Design review of a minibinder against a Nocardia deazaflavin-dependent nitroreductase

The starting design was a three-helix, 67-residue minibinder set against helices and loops of a deazaflavin-dependent nitroreductase from Nocardia. All structures and binding outcomes here were computed, and none came from an assay.

Target: MLGGMPWLAGIVSATTRFANRRGVYAGRRATKVHVALYRRSGGRIGGRMPGRRRARILLLDHLGAKSGIVRTSPLLYVDVGAAVAIAASKAGQPHHPAWYHNLLAHPDTTIRIGTEVRPVRARVATVAEYPALRREFVTMTPDYEFYRRQAGERRIPLVVLDPR

Starting binder: MDIDIDDIDEEELEKLIKDLDELFEEAHKNGGKVNEEKYEKIIDKYAKNPKLFILGLDIFLAVMKEF

Binder helix 1 paired acidic side chains with target Arg40, Arg44 and Arg53. Helix 2 lay against target Ala14, Thr15 and Phe18, and helix 3 covered a largely nonpolar surface including target Val33, His34, Met49 and Pro50. Each candidate made swaps in the parent, the best binder up to that point.

1. H28F+I59F replaced His28, which touched target Trp7 and hydrogen-bonded to Arg52, and Ile59, which touched target His34. The variant was predicted to be about as able to bind, and the parent stayed. Phe28 lost the hydrogen bond but added target Gly51, while Phe59 added target Ile45 and Gly46. Packing lost elsewhere, at target Leu37 and Arg40, may have offset these gains.

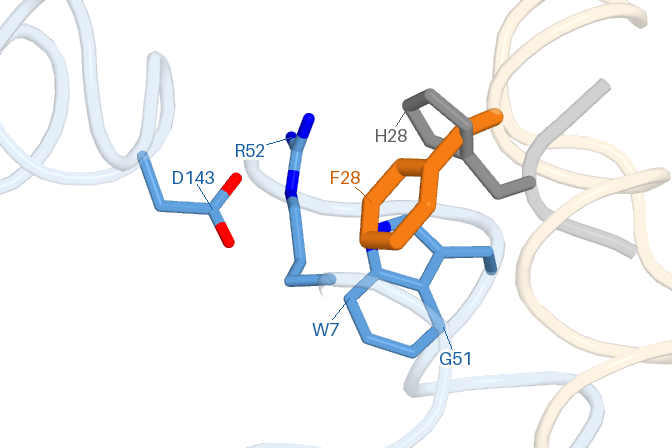
H28F beside target Trp7, Gly51 and Arg52, with the old side chain gray, the new one orange and target residues blue. Dashes in these pictures mark polar contacts in a single prediction; the text goes by what most predictions agree on, which may be fewer bonds.

2. E36L+D44N+F67M changed Glu36 and Asp44, salt-bridged to target Arg17 and Arg22 respectively, and Phe67, nestled among target Leu76, Thr141, Tyr144 and Tyr147. With these installed, the candidate was expected to prove an inferior binder. It could not be placed reliably, so lost charge pairing and lost aromatic packing were only possible causes.

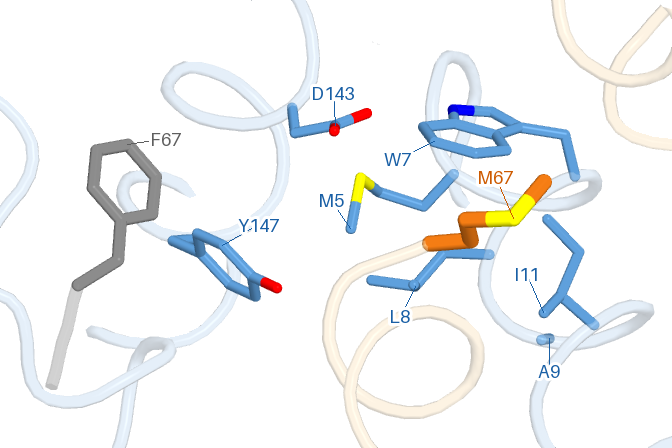
F67M, laid onto the parent's pose, near target Trp7, Leu8 and Tyr147.

3. I3Y+E25K+D44N altered Ile3, which touched target Val33, and the acids paired with target Arg53 and Arg22. The binder's predicted hold loosened. No dependable pose emerged, though reversing one charge and removing another beside arginines plausibly cost attraction.

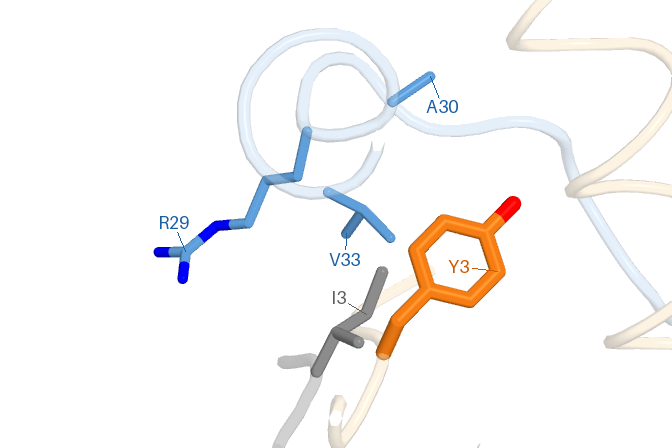
I3Y with target Arg29, Ala30 and Val33.

4. G32W+I54Y+L57K replaced loop residue Gly32, which grazed target Trp7, along with Ile54 and Leu57, which met target Val24 and Thr15. The variant was modelled as less able to bind. Its placement was uncertain; a crowded loop or a partly buried lysine could have been responsible.

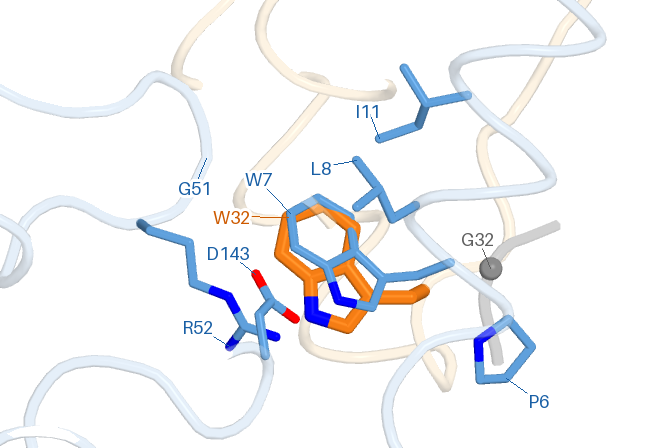
G32W, laid onto the parent's pose, near target Pro6, Trp7 and Leu8.

5. I3P+E10R+F67M changed Ile3 beside target Val33, Glu10 bridging target Arg40 and Arg44, and Phe67 against target Leu76 and Tyr147. With these installed, the computed result was an inferior binder. No trustworthy pose was found, although repulsion between arginines seemed plausible. F67M had now featured in two setbacks, never alone.

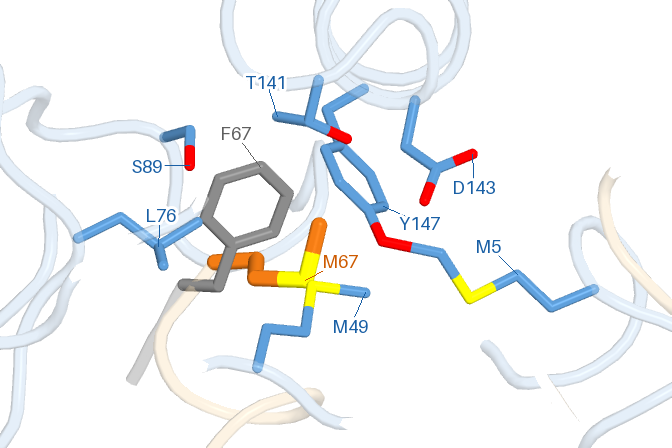
F67M with target Met49, Leu76, Thr141 and Tyr147.

6. D58N+I59F changed neighbors on helix 3 that touched target Ala30 and His34. The modelled hold tightened, and this candidate became the parent. Asn58 added target Ala26, while Phe59 spanned target His34, Leu37 and Ile45. Shedding a charge beside alanines and filling nonpolar space may both have helped, though I59F had brought no net gain alongside H28F.

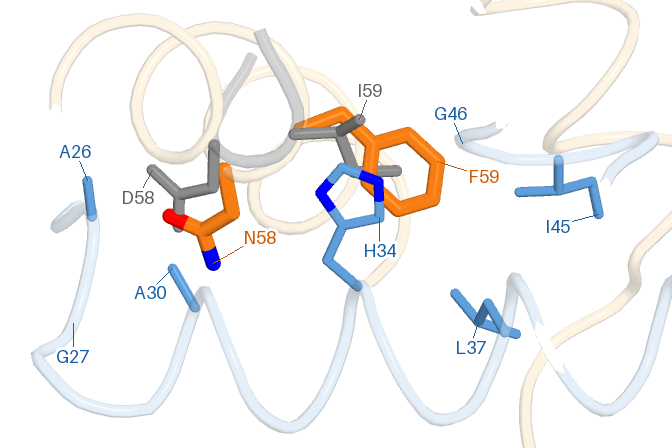
D58N+I59F with target Ala26, Ala30, His34, Leu37 and Ile45.

7. L55K+A62L replaced Leu55, which rested on target Val33 and Leu37, and Ala62, which skimmed target Ala30, Thr31 and His34. The variant was predicted to be far less able to bind. Its pose was unresolved. A charge facing a hydrophobic patch was a likely cause, but the leucine could also have contributed.

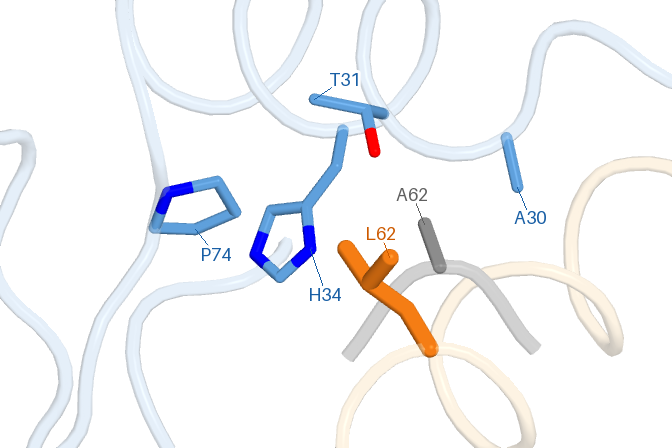
A62L with target Ala30, Thr31 and His34.

8. I5V+E10L+H28F changed Ile5, against target Ala36, Leu37 and Arg40; Glu10, salt-bridged to target Arg40 and Arg44; and His28, beside target Trp7 and Arg52. With these installed, the binder was expected to prove superior, and all were carried forward. Val5 kept its backbone hydrogen bond to target Arg40, Leu10 leaned on that arginine, and Phe28 met target Trp7, Gly51 and Arg52. Nonpolar packing apparently made up for the lost polar bonds.

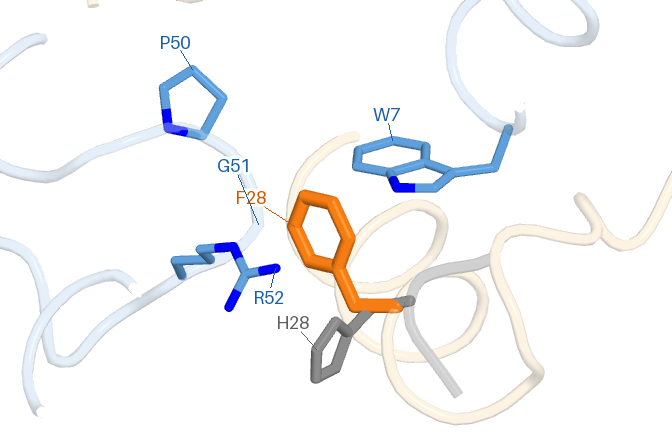
H28F with target Trp7, Pro50, Gly51 and Arg52.

9. F24R+A47I+F59W replaced Phe24 on target Ile11, Ala47 with no stable partner, and Phe59 on target His34, Ile45 and Gly46. The predicted hold loosened greatly. The binder shifted, with Arg24 meeting target Trp7, Ile47 reaching target Phe18 and Trp59 hydrogen-bonding to target His34. Charge at a nonpolar site or excess bulk at position 59 may have unseated it despite these new contacts.

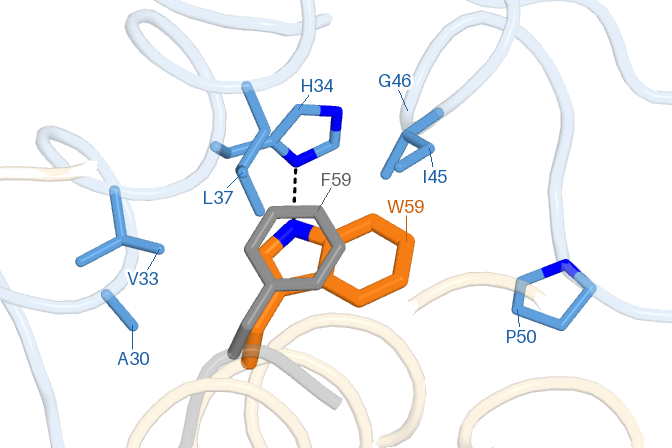
F59W with target Val33, His34, Gly46 and Pro50.

10. F24W+E25T+G31I changed Phe24 on target Ile11, Glu25 on target Gly51, and Gly31 at the fringe of target Trp7. The variant was computed to be less able to bind. Trp24 added target Pro50 and Ile31 engaged target Trp7, but Thr25 drew back, and binder Val63 and Phe67 lost contacts. The larger side chains may have disturbed the seating of helix 3.

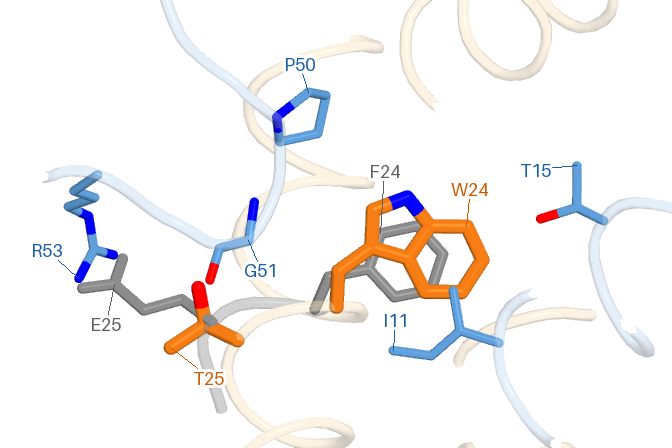
F24W+E25T with target Ile11, Pro50 and Gly51.

11. V34I+L55F+A62H enlarged Val34 on target Ile11, Leu55, now only brushing target Val33, and Ala62 on target Ala30. With these installed, the candidate was predicted to be a superior binder and became the parent. Phe55 covered target Tyr25, Val33 and Leu37, Ile34 moved to target Trp7, and His62 had no lasting partner. Filling the hydrophobic patch with Phe55 was a plausible explanation, though untested alone.

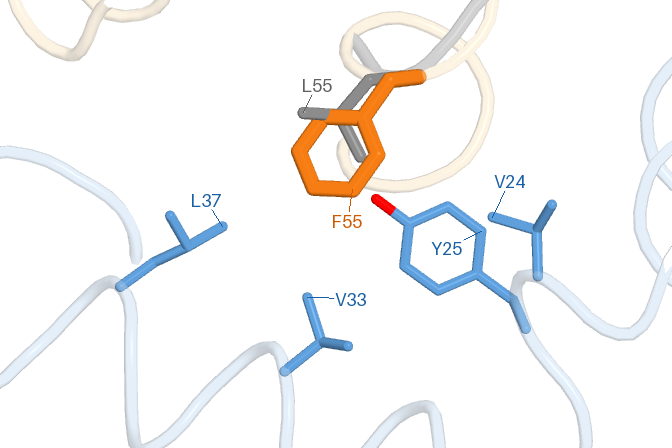
L55F, with the old binder laid onto the new pose, beside target Tyr25, Val33 and Leu37.

12. E40K+F60N replaced Glu40, by now without a consistent target contact, and Phe60, which touched target Pro50. The computed hold tightened, and both swaps were kept. Lys40 remained unengaged and Asn60 still met target Pro50, so local contacts did not explain the gain. Elsewhere, binder Val5 regained its backbone bond to target Arg40 and binder Ala27 met target Ile11, suggesting a subtle resettling.

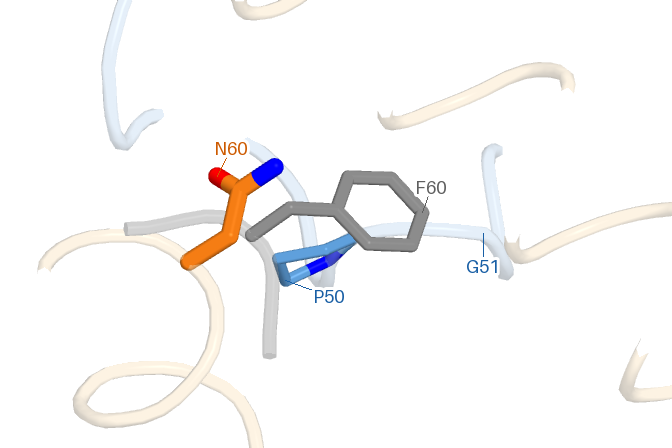
F60N with target Pro50 and Gly51.

13. E25K+Y39L changed Glu25 beside target Gly51 and Tyr39 against target Thr15 and Phe18. The variant was predicted to be just about as able to bind and was not adopted. Lys25 kept the glycine contact, while Leu39 only grazed target Ala14. Neither the acid nor the ring appeared essential in this parent.

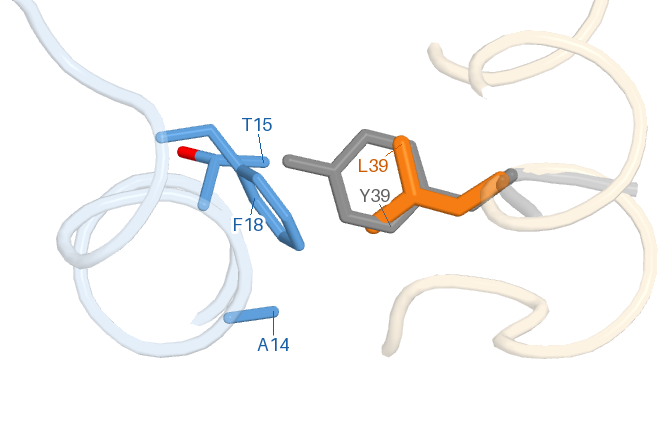
Y39L with target Ala14, Thr15 and Phe18.

14. N58V+L61M replaced Asn58, on target Tyr25, and Leu61, in faint contact with target Ile11, Val12 and Thr15. With these installed, the binder was expected to prove inferior. Val58 added target Thr15 and Met61 engaged target Val12, but binder Phe24 and Ala27 left target Ile11, and binder Phe28 left target Trp7. Gains on helix 3 seemed to come at the expense of helix 1.

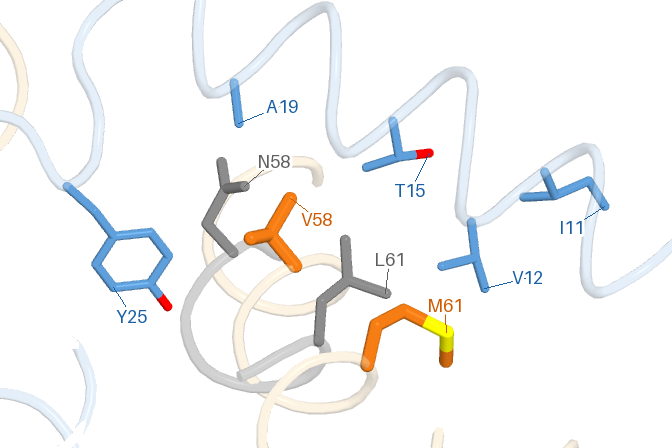
N58V+L61M with target Ile11, Val12, Thr15 and Tyr25.

15. I17D+E36P+M64A changed Ile17, with no regular partner; Glu36, just reaching target Ala14; and Met64, among target Leu8, Ile11, Met49 and Pro50. The modelled hold was essentially unchanged, and the parent stayed. Asp17 brushed target Ile45, Pro36 was unengaged, and Ala64 kept only target Pro50. The contacts did not explain why losing the methionine's packing was tolerated.

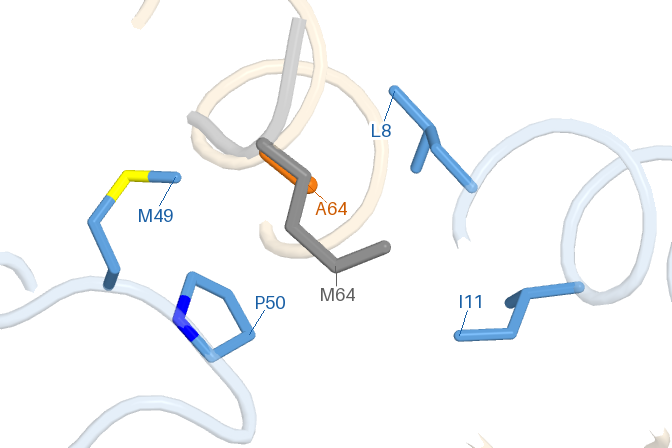
M64A with target Leu8, Ile11, Met49 and Pro50.

16. I54T+E66R replaced Ile54, which skimmed target Phe18, and Glu66, which had no persistent contact. The variant was computed to be about equally able to bind and was set aside. Thr54 was unengaged, while Arg66 hydrogen-bonded to target Thr31 and the backbone of target Pro74. Those bonds may have done little more than replace bonds to water.

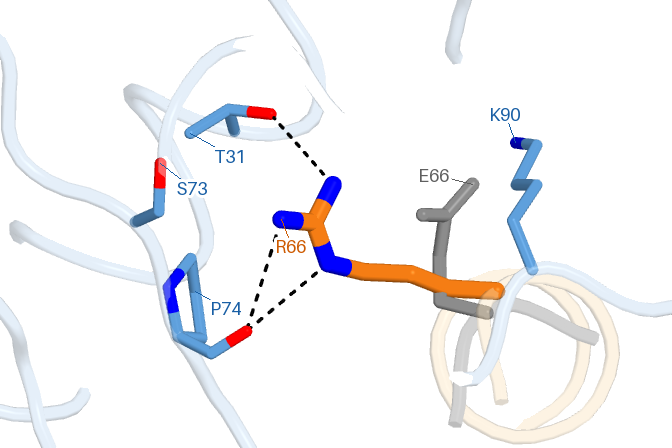
E66R with target Thr31, Ser73 and Pro74.

17. L13V+D21N changed Leu13, against target Leu37 and Ile45, and Asp21, hydrogen-bonded to the backbone of target Gly51. The predicted hold loosened. Val13 no longer reached target Leu37, and Asn21 touched target Pro50 without the hydrogen bond. Shorter reach, a weaker hydrogen-bond acceptor or both could have accounted for the loss.

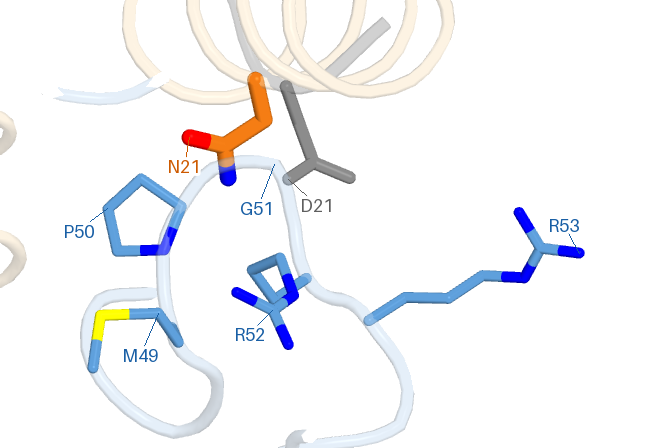
D21N with target Pro50, Gly51 and Arg53.

Candidate 12 was the best design overall, with a confidently modelled interface and far better predicted binding than the start. It carried I5V+E10L+H28F+V34I+E40K+L55F+D58N+I59F+F60N+A62H.

Final binder: MDIDVDDIDLEELEKLIKDLDELFEEAFKNGGKINEEKYKKIIDKYAKNPKLFIFGLNFNLHVMKEF

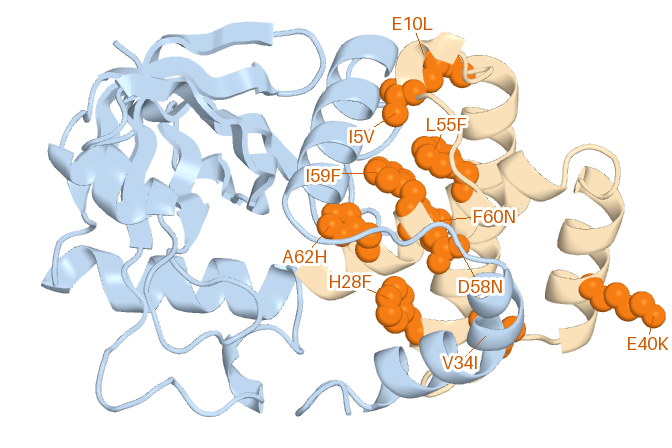
The final complex, with the target pale blue, the binder pale orange and side chains that differ from the start as orange spheres.

The predictions favored hydrophobic coverage of two target regions. Around target Tyr25, Val33, His34, Leu37 and Ile45, the best binder placed phenylalanines at 55 and 59, supported by aliphatic Val5 and Leu13. Around target Trp7, Ile11 and the loop from Met49 to Arg52, it used phenylalanines at 24 and 28, with nonpolar Ala27, Ile34 and Val63. Favored designs also kept polar binder residues: Asp21 bonded to the target Gly51 backbone, Glu14 paired with target Arg44, and, in the best, neutral asparagines at 58 and 60. Binder positions 17, 39, 64 and 66 tolerated the swaps tried.

The predictions disfavored combinations that put positive charge at nonpolar binder positions 24, 55 or 57, placed tryptophan at 24 or 59, replaced Phe67, or shortened Leu13 while neutralizing Asp21. Every candidate combined swaps, so these position-level preferences remained inferences. Added contacts alone did not ensure better predicted binding, and the favored designs kept helices 1 and 3 seated together.